The target was a DUF2188 domain-containing protein from Bacillaceae.

Target sequence: MKQYVFSFQTDQGKTVVWEEAILASGMMEAFSKAQRLLIKYKQEKGVPVRIRYKGVRYRHTDIA

Starting antibody Fv, with VH and VL each numbered sequentially: VH: QVQLQQSGPRLVRPSQTLSLTCAISGDSISNSAYGWSWIRQSPSRGLEWLGRTFRGDGDENEYAVSVKSRITVNPDTSRNQFTLQLNSVTPEDTALYYCARVNFQYLDFRLDYWGQGTLVTVSS VL: QSALTQPASVSGSPGQSITISCTGTSSNIGDYDYVTWYQQHPDKAPKVLLYYVSDRASGVSSRFSGSKSGNTASLTISGLQAEDQADYHCSSVDGDFLIVFGGGTKLTVL

Folding the sequences together gives this model.
Amino acid sequence: MKQYVFSFQTDQGKTVVWEEAILASGMMEAFSKAQRLLIKYKQEKGVPVRIRYKGVRYRHTDIA
Amino acid sequence: QVQLQQSGPRLVRPSQTLSLTCAISGDSISNSAYGWSWIRQSPSRGLEWLGRTFRGDGDENEYAVSVKSRITVNPDTSRNQFTLQLNSVTPEDTALYYCARVNFQYLDFRLDYWGQGTLVTVSS
Amino acid sequence: QSALTQPASVSGSPGQSITISCTGTSSNIGDYDYVTWYQQHPDKAPKVLLYYVSDRASGVSSRFSGSKSGNTASLTISGLQAEDQADYHCSSVDGDFLIVFGGGTKLTVL
Repeated sequence: MKQYVFSFQTDQGKTVVWEEAILASGMMEAFSKAQRLLIKYKQEKGVPVRIRYKGVRYRHTDIA
Repeated sequence: QVQLQQSGPRLVRPSQTLSLTCAISGDSISNSAYGWSWIRQSPSRGLEWLGRTFRGDGDENEYAVSVKSRITVNPDTSRNQFTLQLNSVTPEDTALYYCARVNFQYLDFRLDYWGQGTLVTVSS
Repeated sequence: QSALTQPASVSGSPGQSITISCTGTSSNIGDYDYVTWYQQHPDKAPKVLLYYVSDRASGVSSRFSGSKSGNTASLTISGLQAEDQADYHCSSVDGDFLIVFGGGTKLTVL
């Protein structure tokens, strides 16, 4: 499985940026998991949150 | 600047396979921030998204339910292009076909660059 | 039958404001912010006006604005001009992240 990296950023008030690495077997699974996280963060932060796809990262065990 | 150049026949007989090619310049088909889509447009049905390919850990393809049984979108990384194959066409597949780049970078799914369009007629 | 519903046509006079609606469900518009609006002049490919509900593409006039409420997204064109006469398409994604379009709206400027 691959790690799909997404960043999240508050879109109102003080700008806060953070990243999540999502373990998934494909992009659509990763998007689905990232969308659930986005909903969670919008509720927790109480402000709009934007998401940005940063890329795929292979696990260190895949590099040997 | 990104450009998408389409090619392929304009006339296809019923029951045959419609094949179109979209050549990419100014970007790479292997760029994981983008996907590469086919869309068609008819006067009666408007715009209809058909499918896409993009580079993940291997090529990942998604197709519209309406055409899923007949469609294939193939990337060609060595030529920096991608193709549409639509099998078993009928006159209802007559449309203006576009290729376009889909933006995954911001998860906005906008189609930000489009080819020039290819009018394909399915007729005897 | 388009996944998203738009009016077939809208008209307005120069200088007026008009709004084009795009209605879907919670699974394609209500819960997500992936709404894109395209402008299409005759014999041209569509071009992005707005994406992510309300963000303007580079070079797009601030006369074009977008919003959504519940399951309905809206494109508003203020200060209507003759060159705004075109077809307008909305899009979003469905629950499987497949792109879906509205049926399109023909805007006539009278």

All structures and binding outcomes described here were computed, not measured.

## Candidate 1: VH Asp59Glu

The VH Asp59Glu mutation left predicted binding about the same. Neither side chain at this CDR-H2 position made a steady contact with the target, and glutamate simply carried the same charge one carbon farther out. A backbone hydrogen bond appeared between VL Asp31 and target Gln35, without evident benefit. The starting design remained the parent sequence.

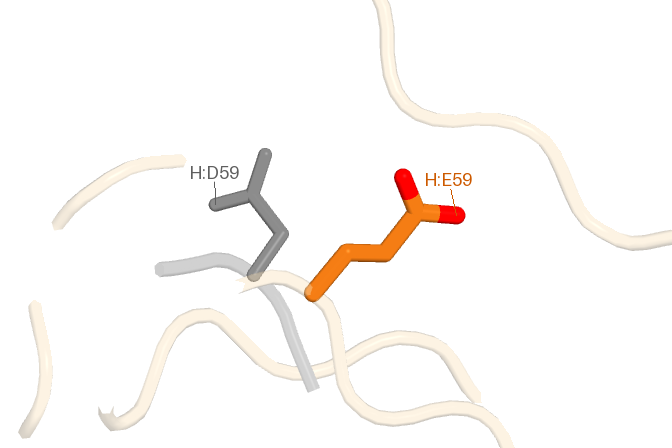
VH Asp59Glu, with the old side chain in gray and the new in orange; target residues, blue in the close-ups, were too distant to draw here. Only one of the repeated predictions is pictured each time, with dashes for its possible hydrogen bonds; a bond that most other predictions lack is treated as absent in the text.

## Candidate 2: VL Tyr32Gln

VL Tyr32Gln was expected neither to help nor to hurt, and it was not kept. In CDR-L1, the tyrosine ring had rested against Gln35 on the target's helix, whereas glutamine only grazed that residue. The ring's packing therefore seemed to contribute little in this background.

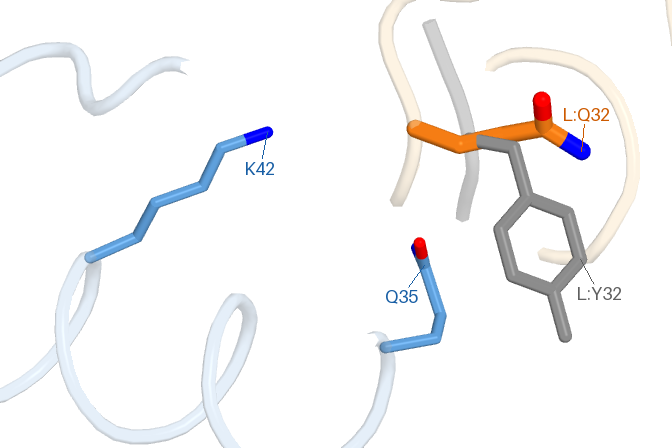
VL Tyr32Gln beside target Gln35 and Lys42.

## Candidate 3: VH Gly56Asp

VH Gly56Asp brought a predicted gain and became part of the parent sequence. Glycine at this CDR-H2 position had made no lasting contact. Aspartate formed a salt bridge with target Lys2, hydrogen-bonded to target Tyr4 and the backbone of target Met27, and packed against both of the latter residues.

VH Glu60 gave up its own hydrogen bond to that backbone, so one bond effectively changed hands. The benefit probably came from placing a short carboxylate where it could meet a positive charge and hydrogen-bond donors at once.

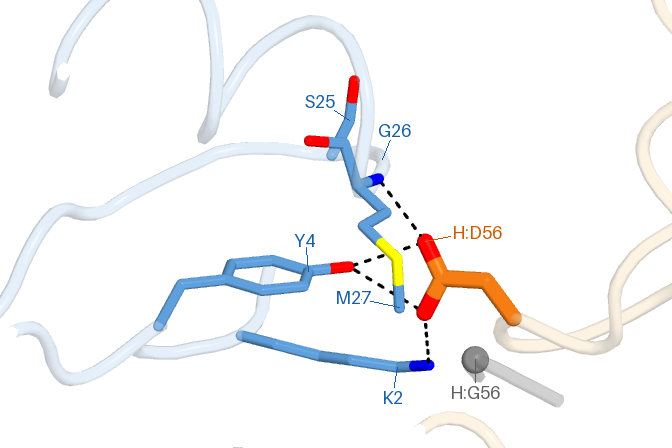
VH Gly56Asp with target Lys2, Tyr4 and Met27.

## Candidate 4: VH Asp56Phe

With VH Asp56Phe came a predicted loss, so the parent sequence kept its aspartate. Phenylalanine lay against target Tyr4 and Val56, but it could form neither the salt bridge to target Lys2 nor the two hydrogen bonds. Nonpolar contact was apparently a poor exchange for those polar interactions.

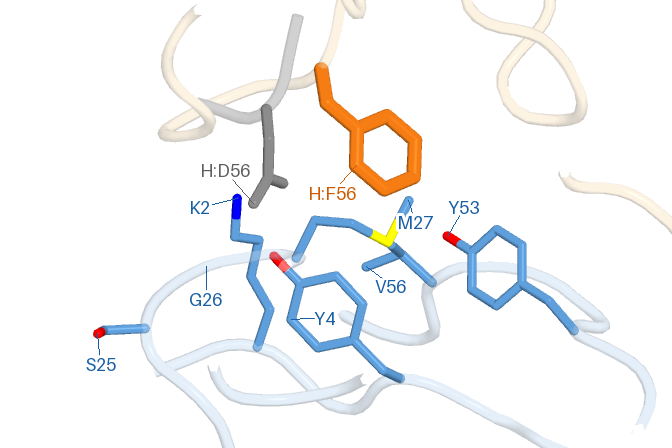
VH Asp56Phe among target Lys2, Tyr4, Met27 and Val56.

## Candidate 5: VH Tyr106Trp

Predicted binding was essentially unchanged by VH Tyr106Trp, which was set aside. Tryptophan packed against target Arg52, as the CDR-H3 tyrosine had done. Elsewhere, VH Glu60 regained its contacts with target Gly26 and the Met27 backbone. Aromatic rings often pair well with arginine, and either ring seemed adequate here.

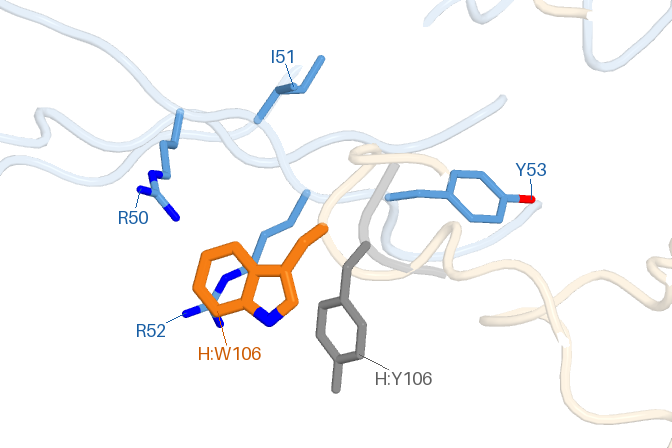
VH Tyr106Trp alongside target residues Arg50 to Tyr53.

## Candidate 6: VL Ser54Glu

VL Ser54Glu was expected to hurt binding and was dropped. Neither serine nor glutamate at this CDR-L2 position touched the target consistently. However, nearby VL Tyr52 lost its packing against target Arg50, and the backbone hydrogen bond between VL Asp31 and target Gln35 disappeared. The larger, charged side chain may have acted indirectly, by shifting how VL sat against the target.

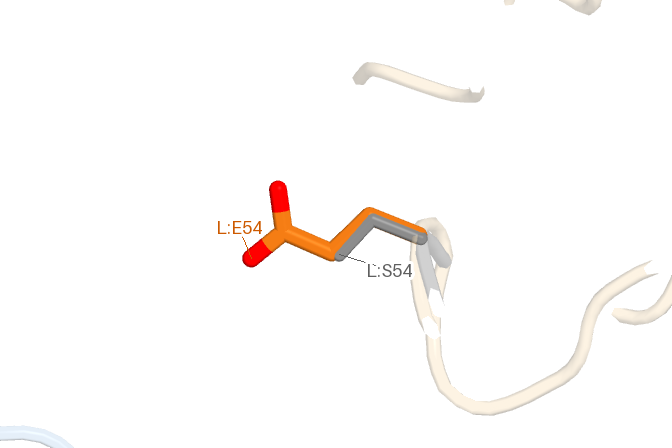
VL Ser54Glu, with the old binder superimposed on the new pose and no target residue near enough to draw.

## Candidate 7: VH Asp56Leu

The VH Asp56Leu mutation produced a predicted loss, leaving the parent sequence as it was. Leucine packed against target Tyr4, Met27 and Val56, but the aspartate's salt bridge and hydrogen bonds were gone. An aliphatic and an aromatic replacement had now both fallen short, suggesting that this site favored charge and hydrogen bonding over hydrophobic bulk.

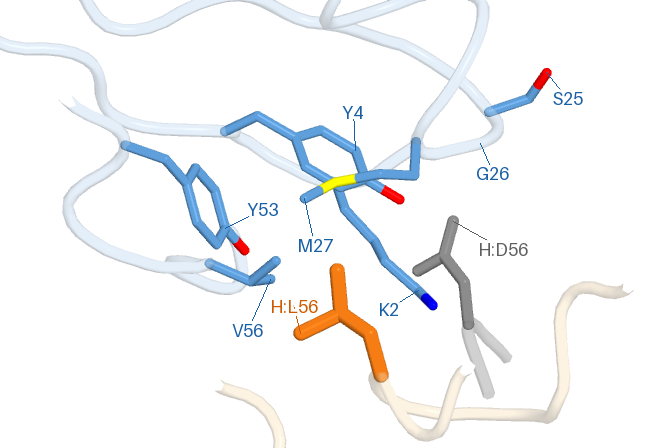
VH Asp56Leu near target Lys2, Tyr4, Met27 and Val56.

## Candidate 8: VL Asp33Pro

VL Asp33Pro led to a predicted loss and was not carried forward. The CDR-L1 aspartate had formed a salt bridge with target Lys42, while proline only brushed target Gln35. VL Asp31 also lost its backbone hydrogen bond with that glutamine. Proline restricts the backbone and lacks an amide hydrogen, so the cost could have come from altered loop geometry and could not be assigned to the missing charge alone.

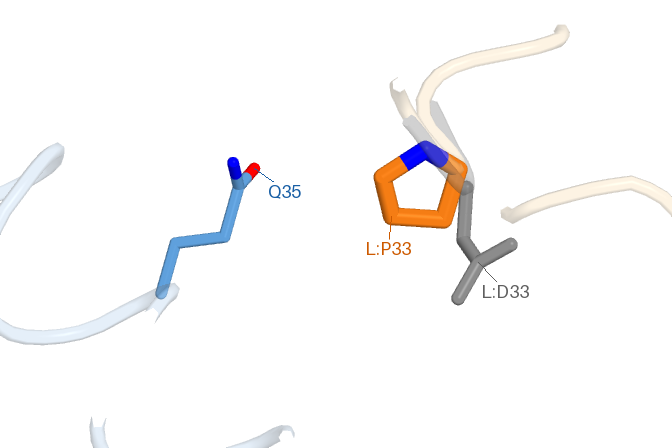
VL Asp33Pro near target Gln35, with the old binder superimposed on the new pose.

## Candidate 9: VL Tyr32Phe

VL Tyr32Phe was predicted to be neutral, and the parent sequence retained tyrosine. Both rings packed against target Gln35, so the hydroxyl group appeared dispensable. Together with the glutamine variant, this pointed to a fairly tolerant position.

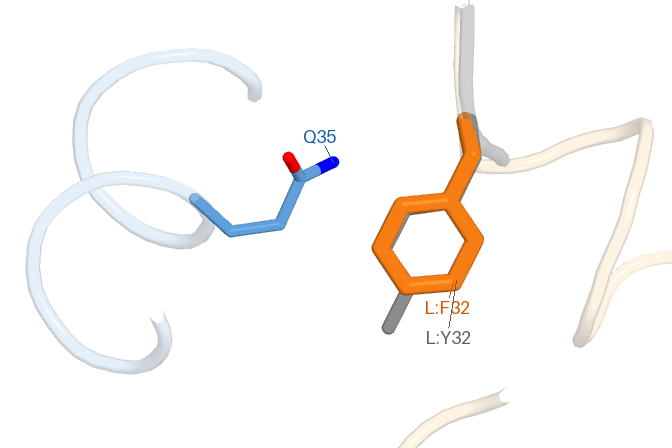
VL Tyr32Phe next to target Gln35.

## Candidate 10: VH Tyr106Lys

For VH Tyr106Lys the prediction was a loss, and the mutation was discarded. Lysine still lay against target Arg52, but it put a positive charge close to another, where tyrosine had offered a neutral ring. Repulsion, removal of the aromatic surface, or both could explain the result. VH Glu60 recovered its contacts with target Gly26 and Met27, while VL Asp31 lost its hydrogen bond with target Gln35.

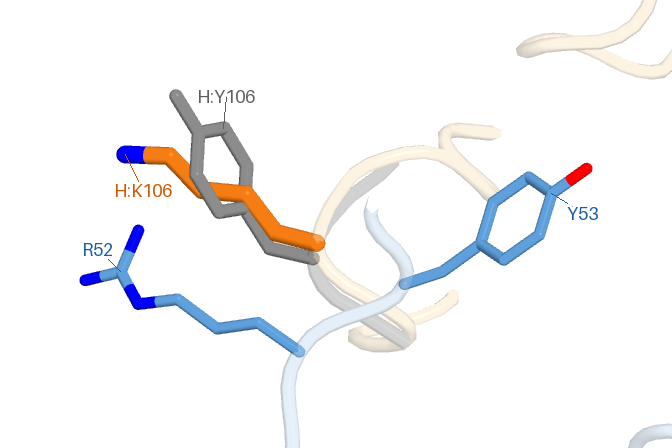
VH Tyr106Lys with target Arg52 and Tyr53.

## Candidate 11: VL Phe97Tyr

VL Phe97Tyr was expected to hurt, so phenylalanine stayed. Both versions of this CDR-L3 residue packed against Met28, Phe31 and Ser32 on the target's helix, and VH Glu60 even regained its hydrogen bond to the target Met27 backbone. The contacts thus did not explain the loss. One possibility was that the added hydroxyl was costly to bury against a largely nonpolar patch.

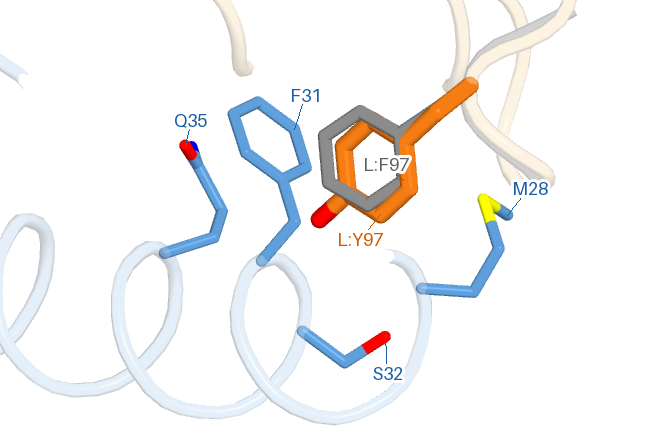
VL Phe97Tyr with target Met28, Phe31, Ser32 and Gln35.

## Candidate 12: VH Asp59Trp

VH Asp59Trp gave a large predicted gain and joined VH Gly56Asp in the parent sequence. Like the aspartate before it, tryptophan made no steady contact with the target, and the changes lay elsewhere. New packing appeared between VH Gln105 and target Arg52, VH Phe109 and target Met28, and VL Tyr32 and target Ile39. Meanwhile, VH Glu62, VL Asp31 and VL Tyr52 lost contacts with target Met28, Gln35 and Arg50, respectively.

These exchanges did not clearly account for so large an effect. Since glutamate here had made no difference, removing the negative charge or adding a bulky ring may have changed how CDR-H2 and the wider interface settled.

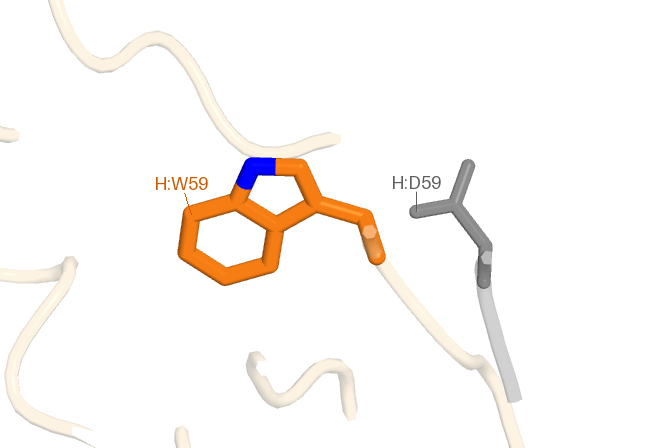
VH Asp59Trp, with no target residue close enough to be shown.

## Candidate 13: VH Arg55Trp

The VH Arg55Trp mutation made no appreciable difference to predicted binding and was left out. Arginine and tryptophan each made only glancing contact with target Met27, although neighboring VH Asp56 added a backbone hydrogen bond with target Lys2. The benefit of tryptophan at VH position 59 did not extend to this other CDR-H2 site.

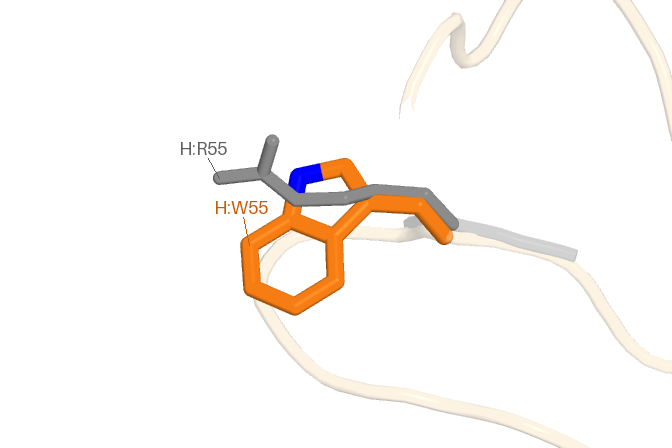
VH Arg55Trp, with no target residue within drawing distance.

## Candidate 14: VL Asp33Ser

VL Asp33Ser was expected to help, and it was added to the parent sequence. By this stage the aspartate, once salt-bridged to target Lys42, scarcely reached it, and serine made no steady contact at all. Elsewhere, VH Glu62 regained packing against target Met28, and both VH Tyr106 and VL Tyr52 gained it against target Arg50. VH Phe104 lost contact with target Met28, as did VH Leu107 with target Tyr53.

A small, neutral side chain may have allowed a better overall fit without the backbone constraint of proline. The two replacements were made in different parent sequences, however, so they were not directly comparable.

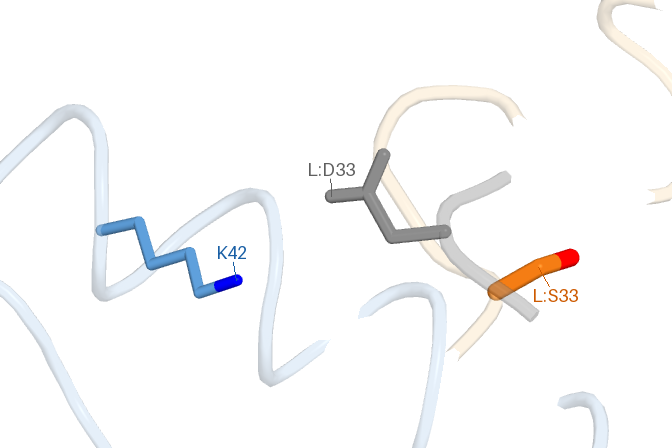
VL Asp33Ser with target Lys42.

## Candidate 15: VH Tyr106Ala

VH Tyr106Ala resulted in a predicted loss and was not adopted. Tyrosine had packed against target Arg50 and Arg52 and hydrogen-bonded to the latter, whereas alanine only skimmed target Ile51. Renewed contact between VH Phe104 and target Met28 did not make up the difference. With tryptophan tolerated and both lysine and alanine disfavored, an aromatic ring appeared to be what this position needed.

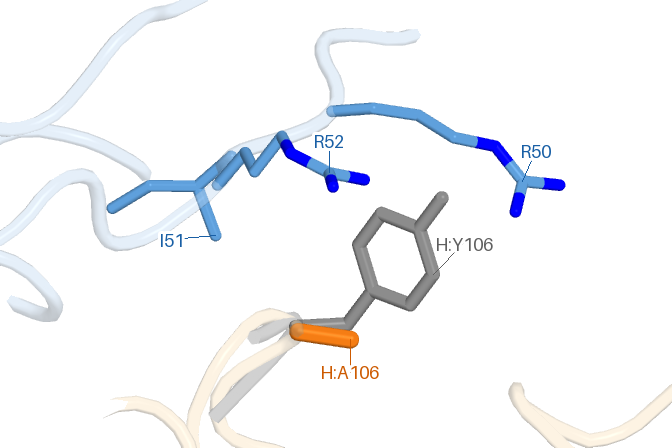
VH Tyr106Ala beside target Arg50, Ile51 and Arg52.

## The final design and what the predictions favored

The best design was candidate 14, which carried VH Gly56Asp + VH Asp59Trp + VL Asp33Ser. It showed a large predicted gain over the start, and its interface was modelled with confidence.

Final sequence: VH: QVQLQQSGPRLVRPSQTLSLTCAISGDSISNSAYGWSWIRQSPSRGLEWLGRTFRDDGWENEYAVSVKSRITVNPDTSRNQFTLQLNSVTPEDTALYYCARVNFQYLDFRLDYWGQGTLVTVSS VL: QSALTQPASVSGSPGQSITISCTGTSSNIGDYSYVTWYQQHPDKAPKVLLYYVSDRASGVSSRFSGSKSGNTASLTISGLQAEDQADYHCSSVDGDFLIVFGGGTKLTVL

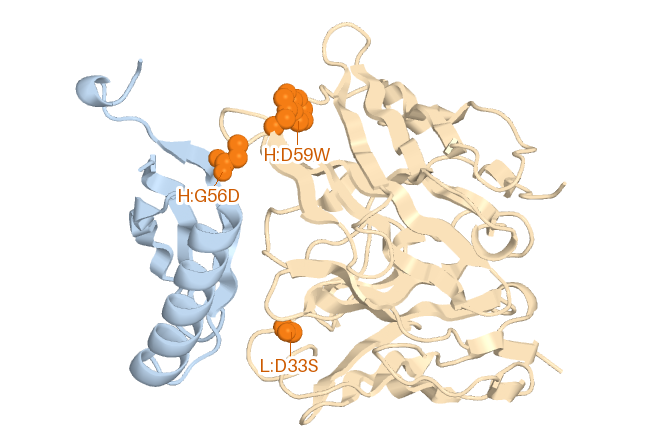
The whole final complex, with the target in pale blue, the binder in pale orange and the side chains that differ from the start as orange spheres.

The predictions favored a binder that covered target Met27, Met28 and Phe31 with nonpolar side chains. VH Phe54, Phe104, Leu107 and Phe109 did this together with VL Phe97. Only the last was varied, and there phenylalanine was preferred to tyrosine.

The target's strands called for more specific partners. Aspartate was favored at VH position 56, where it engaged target Lys2 and Tyr4, with VH Asp57 adding a second salt bridge to the lysine. An aromatic ring was favored at VH position 106, against target Arg50 and Arg52. Nearby, VL Asp55 paired with target Arg50 and VH Gln105 made a backbone hydrogen bond with target Tyr53, though neither was varied. Away from steady contact, the predictions favored tryptophan at VH position 59 and serine at VL position 33, probably for indirect reasons.

The changes to avoid, each expected to hurt, were hydrophobic replacements for VH Asp56, lysine or alanine at VH position 106, proline at VL position 33, glutamate at VL position 54 and an added hydroxyl on VL Phe97.